Biochemist: The target is a cupin domain-containing protein from Streptomyces, possibly a single domain of it: MTSPRNSFHRAFPRARRGSAARGCRANPRRIRLNGGGPARRPVVDELATGRCGTGAELRFRAPEVFAFRRLTVPPGGSTGWHYHDGRLLAVVAEGTLARYEADGGGPVRYAAGEALVEPSGPDTAHLGVNEGPGPLVLYVLYLGDPGDPPARRVPEPVPERVLREG

The starting binder is a nanobody, numbered sequentially along its chain: QVQLQESGGGLVQAGGSLRLSCAASGTIISRNMVGWYRQAPGKEREFVATILRGGSTNYADSVKGRFTISRDNAKNTVYLQMNSLKPEDTAVYYCAVFYQGPDDEGFGYLYWGQGTQVTVSS

Computed backbone of the complex, before any changes:
């Protein structure tokens, strides 16, 4: 159970479902209920919200470890090339993540308010770079097993075909 | 201390071509990912092209088919061939190398050159 802290009354956006029904009692406004003073309400801190691209799929075995992290990358900084043994979910809270992949793809950019699901395994090495002038802030959830580090840093991957030709 | 030197900028008529160069001593360019970026007046710096250590290249949509990034490892130099130039390509062009060295705890950083001005007249 998290104990969110909210110094601002910012409601979490909800996906709205269904139409607004126009019955006989469609929209009565209610007066604030008694007992609603500040000391009785939970504090909610919204750390980050992000929209994940279409087609993303998350499948995993039940992990034994959940690791929640805030990663702050200074201008020009990076995550280094790395891969994960488990799965990683990330939300960009501030700045823009420029993400390069082992197969030579990239960069795909994720701005504040976007989210991504990363693959696992040594053939999925990737790099996150902060190409912007301000901080890049990510909130990440790692799902894995005890004893495995959340990330394994590697040199930039070189495709096997290029190595044979060189 | 990474020191990058861009060259090859200048004034060119629309439809013309320029080749930019980015050179450094040693092997910093030949062993790392290198990119070209540009910044027009009043705009944020934007991605143009990258070449990864393994030779894979990527381009911004606005330059695909017109610009080509390449690297000469023997000269530790990366190039940006810019063809069919448009006034919208007018900007200061920067090269940047992503370098993972021991000084950065192995995380790596983008190191920027000083920039070279490209001006495309109509």
């Amino acid at each position: 159970m998290t104990s969110p802290r909210n110094s601002f009354h910012r409601a979490f956006p909800r996906a709205r479902r269904g139409s607004a029904a126009r019955g006989c009692r469609a929209n009565p406004r209610r007066i604030r209920l008694n007992g609603g003073g500040p000391a009785r309400r939970p504090v909610v801190d919204e750390l980050a919200t992000g929209r994940c691209g279409t087609g993303a799929e998350l499948r995993f075995r039940a992990p034994e470890v959940f690791a929640f992290r805030r990663l702050t990358v200074p201008p020009g900084g990076s995550t280094g090339w790395h891969y994960h043994d488990g799965r990683l979910l990330a939300v960009v809270a501030e700045g823009t993540l420029a993400r390069y992949e082992a197969d030579g793809g990239g960069p795909v950019r994720y701005a504040a308010g976007e989210a991504l699901v990363e693959p696992s395994g040594p053939d999925t090495a990737h790099l996150g770079v902060n190409e912007g002038p301000g901080p890049l802030v990510l909130y990440v959830l790692y799902l894995g097993d005890p004893g495995d580090p959340p990330a394994r840093r590697v040199p930039e991957p070189v495709p096997e075909r290029v190595l044979r030709e060189g | 201390q990474v020191q990058l030197q861009e060259s090859g900028g200048g004034l060119v008529q629309a439809g013309g071509s320029l080749r930019l160069s980015c050179a450094a001593s040693g092997t910093i360019i030949s062993r790392n990912m290198v990119g070209w970026y540009r910044q027009a007046p009043g705009k944020e710096r934007e991605f143009v092209a990258t070449i990864l250590r393994g030779g894979s290249t990527n381009y911004a949509d606005s330059v695909k088919g017109r610009f080509t990034i390449s690297r000469d490892n023997a000269k530790n130099t990366v190039y940006l061939q810019m063809n069919s130039l448009k006034p919208e390509d007018t900007a200061v062009y920067y090269c940047a190398v992503f370098y993972q060295g021991p000084d950065d705890e192995g995380f790596g950083y983008l190191y920027w050159g000083q920039g070279t001005q490209v001006t495309v007249s109509s």

Where do they meet?

Structural biologist: Every structure and binding effect here is a prediction rather than a measurement. The nanobody's CDR3 runs along target residues G76 to W81 and reaches the target's L127 and V129, while CDR2 meets the target's E156. Each round is compared with the parent, the best design so far.

Biochemist: What happens with G54R in CDR2 and G108P in CDR3?

Structural biologist: Predicted affinity decreases sharply, and no reliable pose emerges. In the parent, binder G54 only grazes target E156, but binder G108 makes a backbone hydrogen bond to target S78. Proline restricts the backbone and lacks an amide hydrogen, so it may disrupt that arrangement.

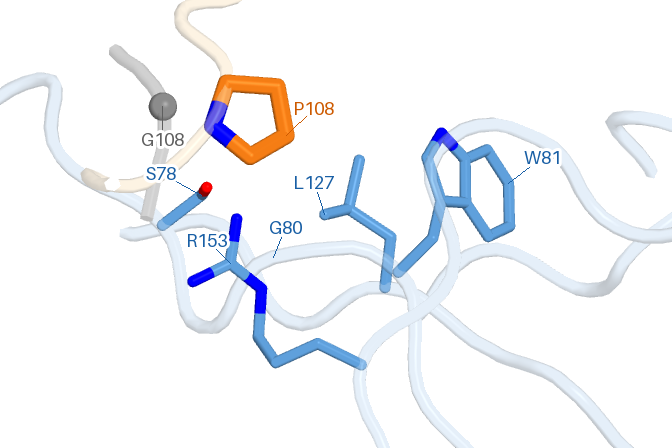
G108P near target S78, G80 and W81, with the old side chain gray, the new one orange and target residues blue. Throughout, dashed lines are the polar contacts of just the one model drawn; some don't hold up in repeat predictions, and the text doesn't count them.

Biochemist: And L52R with R53Q, both in CDR2?

Structural biologist: The pair is expected to enhance affinity and becomes the parent. Binder L52 rests against target E156 alone. Arginine keeps that contact, adds target W81 and G104, and hydrogen-bonds to the backbone of target E101 and G105. Binder Q53 preserves its predecessor's contact and backbone hydrogen bond with target E156, and adds V158. Arginine's reach and hydrogen-bond donors plausibly suit this spot, though either substitution could contribute.

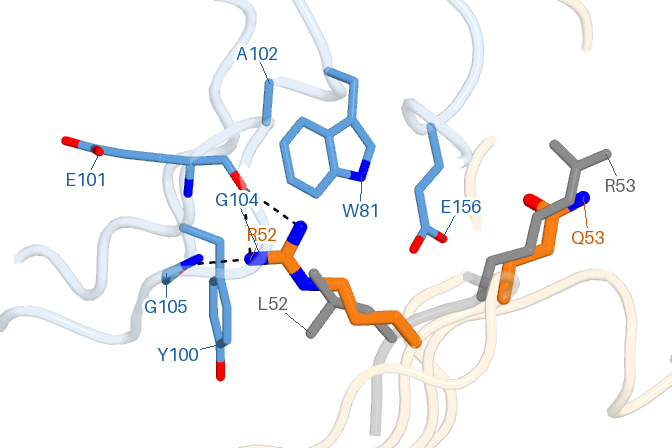
L52R and R53Q beside target W81, E101, G105 and E156.

Biochemist: What about R52N and Q53R, moving the arginine along by one?

Structural biologist: That is computed to be strongly unfavorable. Binder N52 touches only target E156, losing the arginine's other contacts. The pose shifts, and framework Y37 loses its hydrogen bond to target E131. Binder R53 gains a salt bridge with target E156, but a nearby positive charge apparently cannot replace the network at 52.

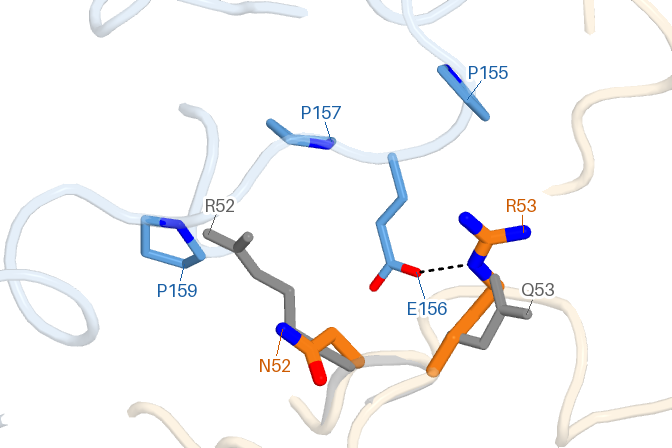
R52N and Q53R near target P155, E156 and P157, with the old binder laid onto the new pose.

Biochemist: How do T50E in CDR2 and G106R in CDR3 fare?

Structural biologist: They are predicted to be very harmful, leaving the binding mode unresolved. The parent's T50 lies against target Y100, and its G106 backbone hydrogen-bonds to target R153. Glutamate may be costly to bury against a ring, and the new arginine could repel the target's.

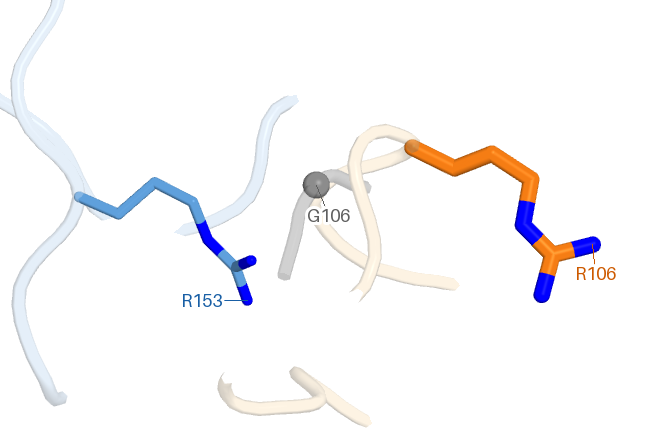
G106R beside target R153.

Biochemist: Suppose R52L restores the leucine, with D103Y in CDR3?

Structural biologist: Expected affinity falls steeply, with no dependable model of the complex. Leucine cannot make binder R52's hydrogen bonds to the backbone of target E101 and G105. Still, the starting design docks with leucine there, so replacing binder D103, which only brushes target R153, may matter too.

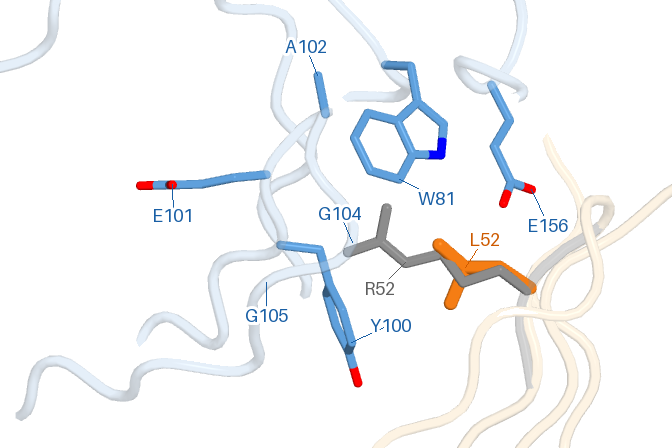
R52L near target W81, E101, G105 and E156, with the variant laid onto the earlier design's pose.

Biochemist: What do Q100L and G106A do to CDR3?

Structural biologist: They are expected to reduce affinity greatly, and the binder cannot be placed with confidence. Its Q100 normally contacts target G80, W81 and R153 and hydrogen-bonds to the backbone of W81 and V154. Leucine has no amide for those bonds. Alanine might also constrain the loop where binder G106 bonds to target R153.

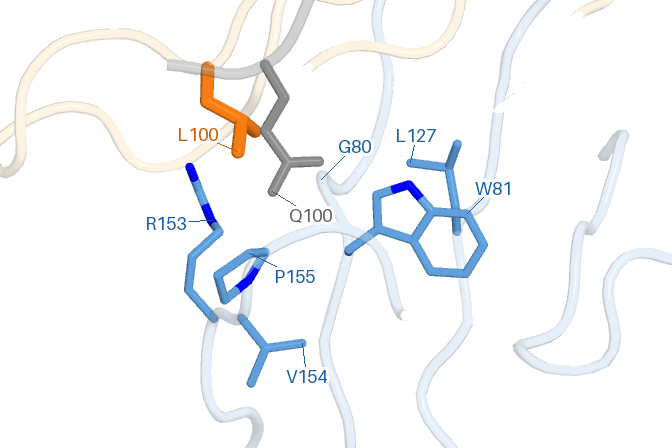
Q100L among target G80, W81, R153 and V154.

Biochemist: And the CDR3 neighbors G108K and Y109Q?

Structural biologist: The computed effect is severely unfavorable, without a credible pose. The parent's G108 pairs backbone to backbone with target S78, whereas its Y109 merely skims target G76 to S78. As with proline earlier, I suspect this close approach leaves little room for anything but glycine.

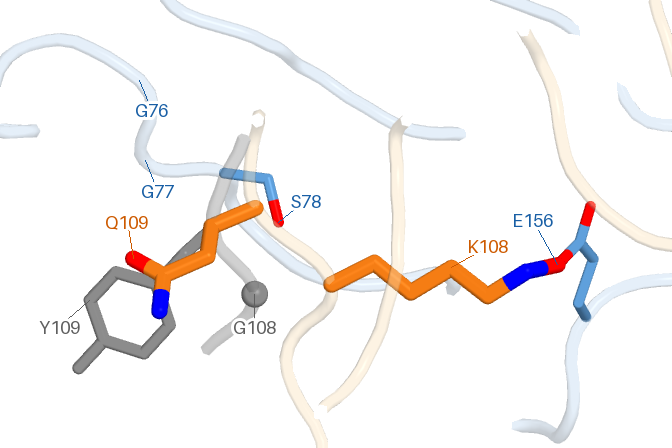
G108K and Y109Q alongside target G76, G77 and S78.

Biochemist: What comes of Y109E with L110I, also in CDR3?

Structural biologist: Predicted affinity increases, so both are carried forward. Binder E109 is as peripheral as the tyrosine. Binder I110 keeps the backbone hydrogen bond with target G76 and the contacts with G76 and V129, while dropping E131. Elsewhere, binder M33 gains a backbone hydrogen bond to target E156, and binder F107 reaches target L71. Isoleucine favors an extended backbone, which might help seat the loop, but the local contacts don't explain the gain.

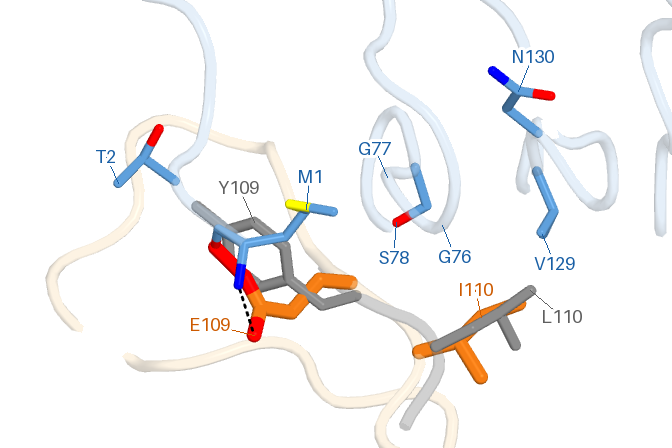
L110I and Y109E near target G76, G77, S78 and V129.

Biochemist: How about N32Y in CDR1 with F107I in CDR3?

Structural biologist: Together they are predicted to be highly harmful. Binder position 32 hardly meets target E156 either way. Binder F107, however, covers target L71, S78 and T79, while isoleucine only grazes S78 and R153. Hydrogen bonds from binder R52 to target G105 and binder G108 to target S78 also disappear. The broad ring may brace the loop.

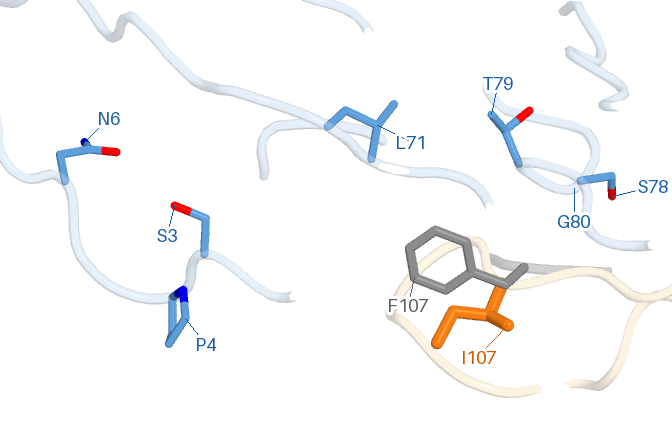
F107I near target L71, S78 and T79.

Biochemist: What if CDR3 takes F98L and I110Y?

Structural biologist: A large decrease in affinity is predicted. The pose shifts, and binder L98 meets target L127 where phenylalanine met V129. Binder Y110 lies against target S78, giving up V129 and the backbone bond with G76. Shrinking one side chain and enlarging the other probably spoils their shared fit around target V129.

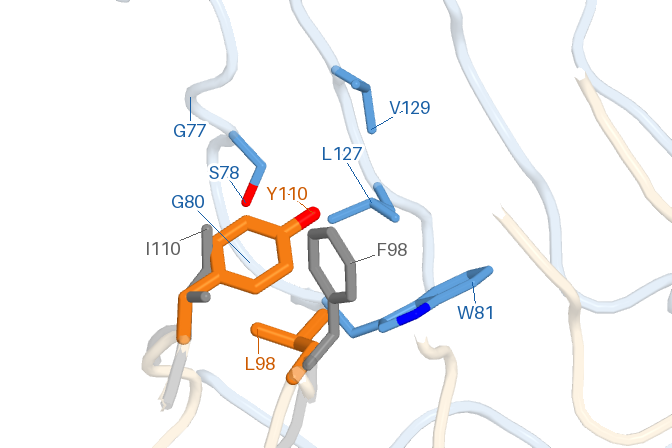
I110Y and F98L near target S78, L127 and V129, with the old binder laid onto the new pose.

Biochemist: And D104Y with G108V, in the same loop?

Structural biologist: Modelled affinity drops heavily, and the docking becomes uncertain. Binder D104 has only a glancing contact with target R153, though tyrosine removes a potentially useful negative charge. Branched valine may crowd binder 108's backbone pairing with target S78, consistent with the proline and lysine variants.

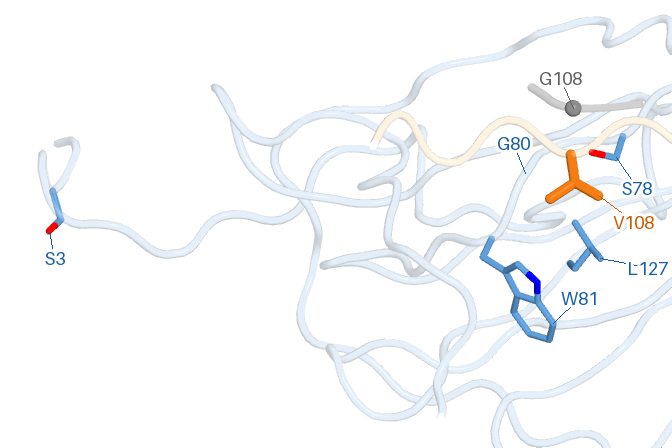
G108V near target S78, G80 and W81.

Biochemist: What about leucines in CDR3, F107L and I110L?

Structural biologist: They are computed to be markedly unfavorable. Binder L107 contacts target F8 instead of L71, S78 and T79. Binder L110 still touches target G76 but loses its backbone bond there and its contact with V129. Leucine at 110 makes both in earlier parents, so I suspect the missing ring at 107.

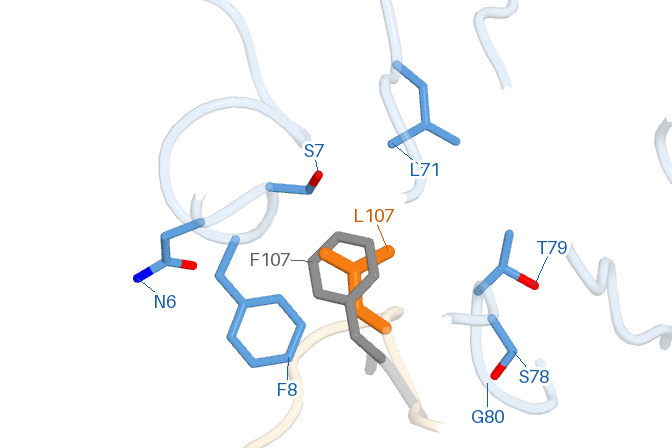
F107L near target F8, L71, S78 and T79.

Biochemist: How does the binder respond to N58D in CDR2 and E105R in CDR3?

Structural biologist: Its predicted affinity decreases greatly, and no pose is convincing. Binder N58 hydrogen-bonds to the backbone of target G104 and G106. Aspartate has a similar shape but cannot donate to backbone carbonyls. Meanwhile, the charge reversal at binder 105 may repel target R153, which the glutamate lightly touches.

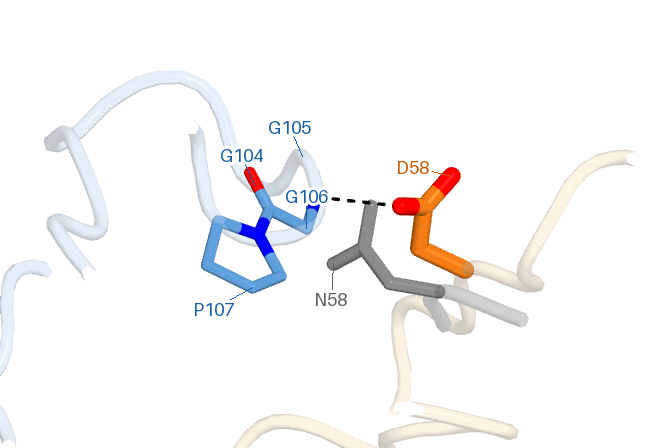
N58D beside target G104, G105, G106 and P107.

Biochemist: And R52N with N58Y, both in CDR2?

Structural biologist: This round is expected to reduce affinity drastically, yielding no trustworthy complex. The parent's R52 and N58 both hold the backbone of the target's E101 to G106 stretch, and R52 also forms a salt bridge with target E156. Asparagine is probably too short at 52, and tyrosine may be too bulky at 58.

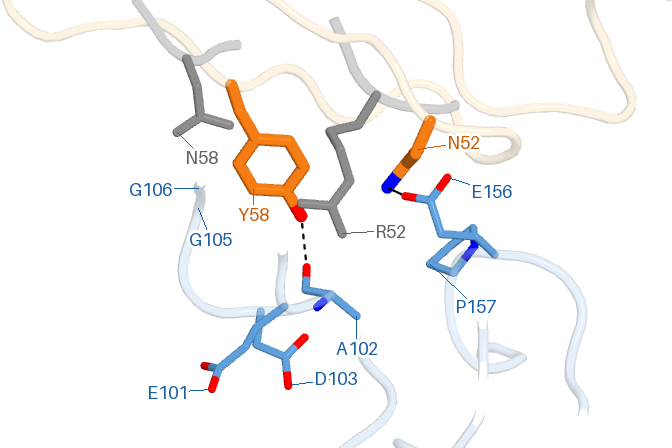
R52N and N58Y near target E101, G105, G106 and E156.

Biochemist: What follows from Q100V and E105N in CDR3?

Structural biologist: The prediction is a major loss of affinity, with the binder's placement in doubt. Valine, like leucine, cannot reproduce binder Q100's hydrogen bonds to the backbone of target W81 and V154. Asparagine at binder 105 also removes a negative charge near target R153, so the cause may be shared.

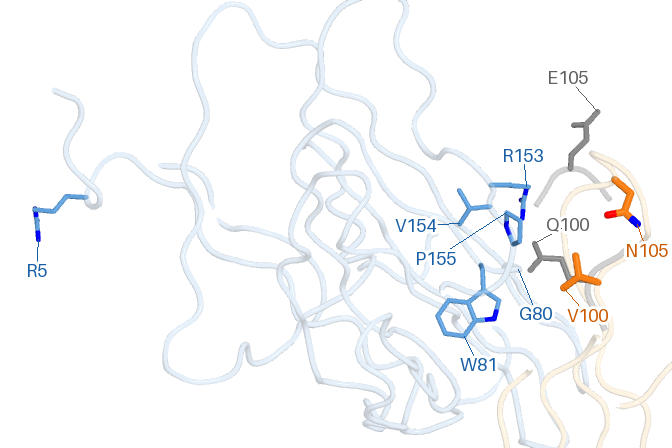
Q100V and E105N near target W81, R153 and V154.

Biochemist: How about R52F in CDR2 with I110S in CDR3?

Structural biologist: They are predicted to be very harmful. Binder F52 contacts target W81, Y100, D103 and G104 but lacks arginine's hydrogen bonds and salt bridge. Binder S110 hydrogen-bonds to target G76 and S78, yet loses V129, and binder G108 loses its backbone pairing with target S78. The new contacts seem poor substitutes for polar bonds at 52 and hydrophobic bulk at 110.

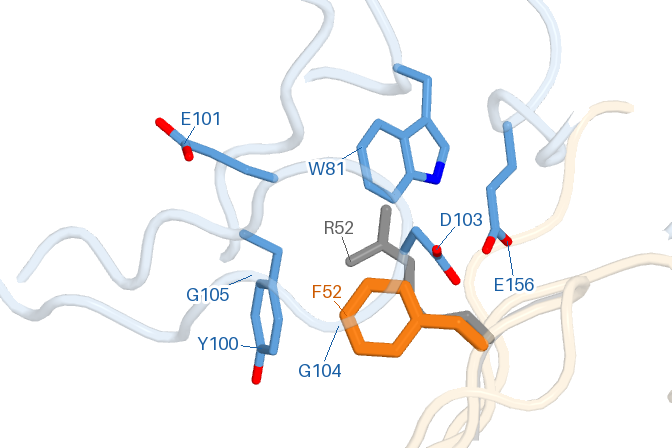
R52F among target W81, Y100, D103 and G104.

Biochemist: And T50S with S56N in CDR2?

Structural biologist: Computed affinity decreases substantially. Binder 50 stays in faint contact with target Y100, and binder N56 adds a hydrogen bond to the backbone of target G104. However, binder N58 loses its bond to that same residue, framework F47 leaves target P107, and binder G108 loses its backbone pairing with target S78. One new bond apparently comes at the expense of several established contacts.

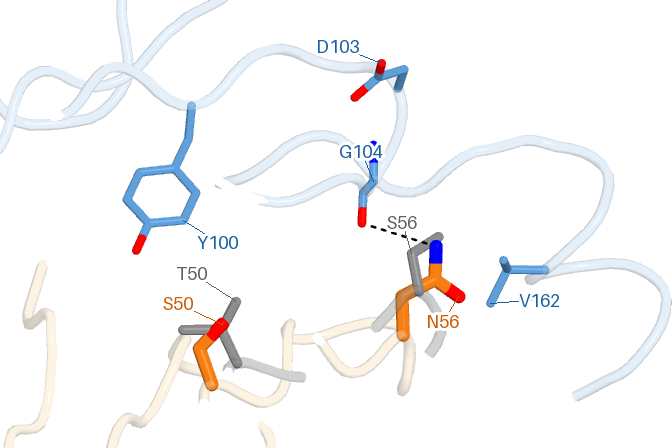
S56N and T50S near target Y100, D103 and G104.

Biochemist: Which design comes out best overall?

Structural biologist: The one carrying L52R, R53Q, Y109E and L110I. Its predicted affinity is far higher than the starting design's, although the modelled interface is only moderately confident. Its sequence is: QVQLQESGGGLVQAGGSLRLSCAASGTIISRNMVGWYRQAPGKEREFVATIRQGGSTNYADSVKGRFTISRDNAKNTVYLQMNSLKPEDTAVYYCAVFYQGPDDEGFGEIYWGQGTQVTVSS

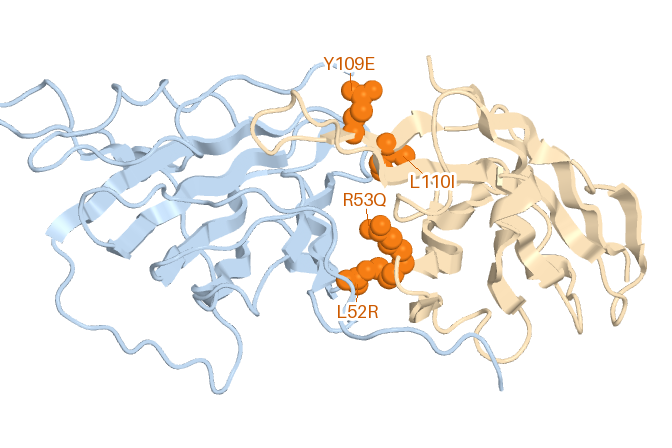
The whole final complex, with the target pale blue, the binder pale orange and side chains that differ from the start as orange spheres.

Biochemist: So what does this target want from a binder?

Structural biologist: The predictions favor polar side chains that bond to its backbone. In the binder, that means a long, positive arginine at 52, reaching target E101 and G105 and pairing with E156; asparagine at 58 for target G104 and G106; and glutamine at 100 for target W81 and V154. Binder Q53 accompanies the arginine well.

They also favor a close-fitting CDR3, with phenylalanine at 107 over target L71, S78 and T79, glycine at 108 against target S78, and F98 and an aliphatic residue such as I110 around target V129. Binder 109 makes little contact and accepts glutamate. Framework Y37 and F47 add support at target E131 and P107.

The predictions argue against replacing the binder's glycines at 106 and 108, making its polar anchors hydrophobic, shrinking its interface rings, or putting positive charge near target R153. Since every round changes two residues, these preferences for individual positions remain inferences.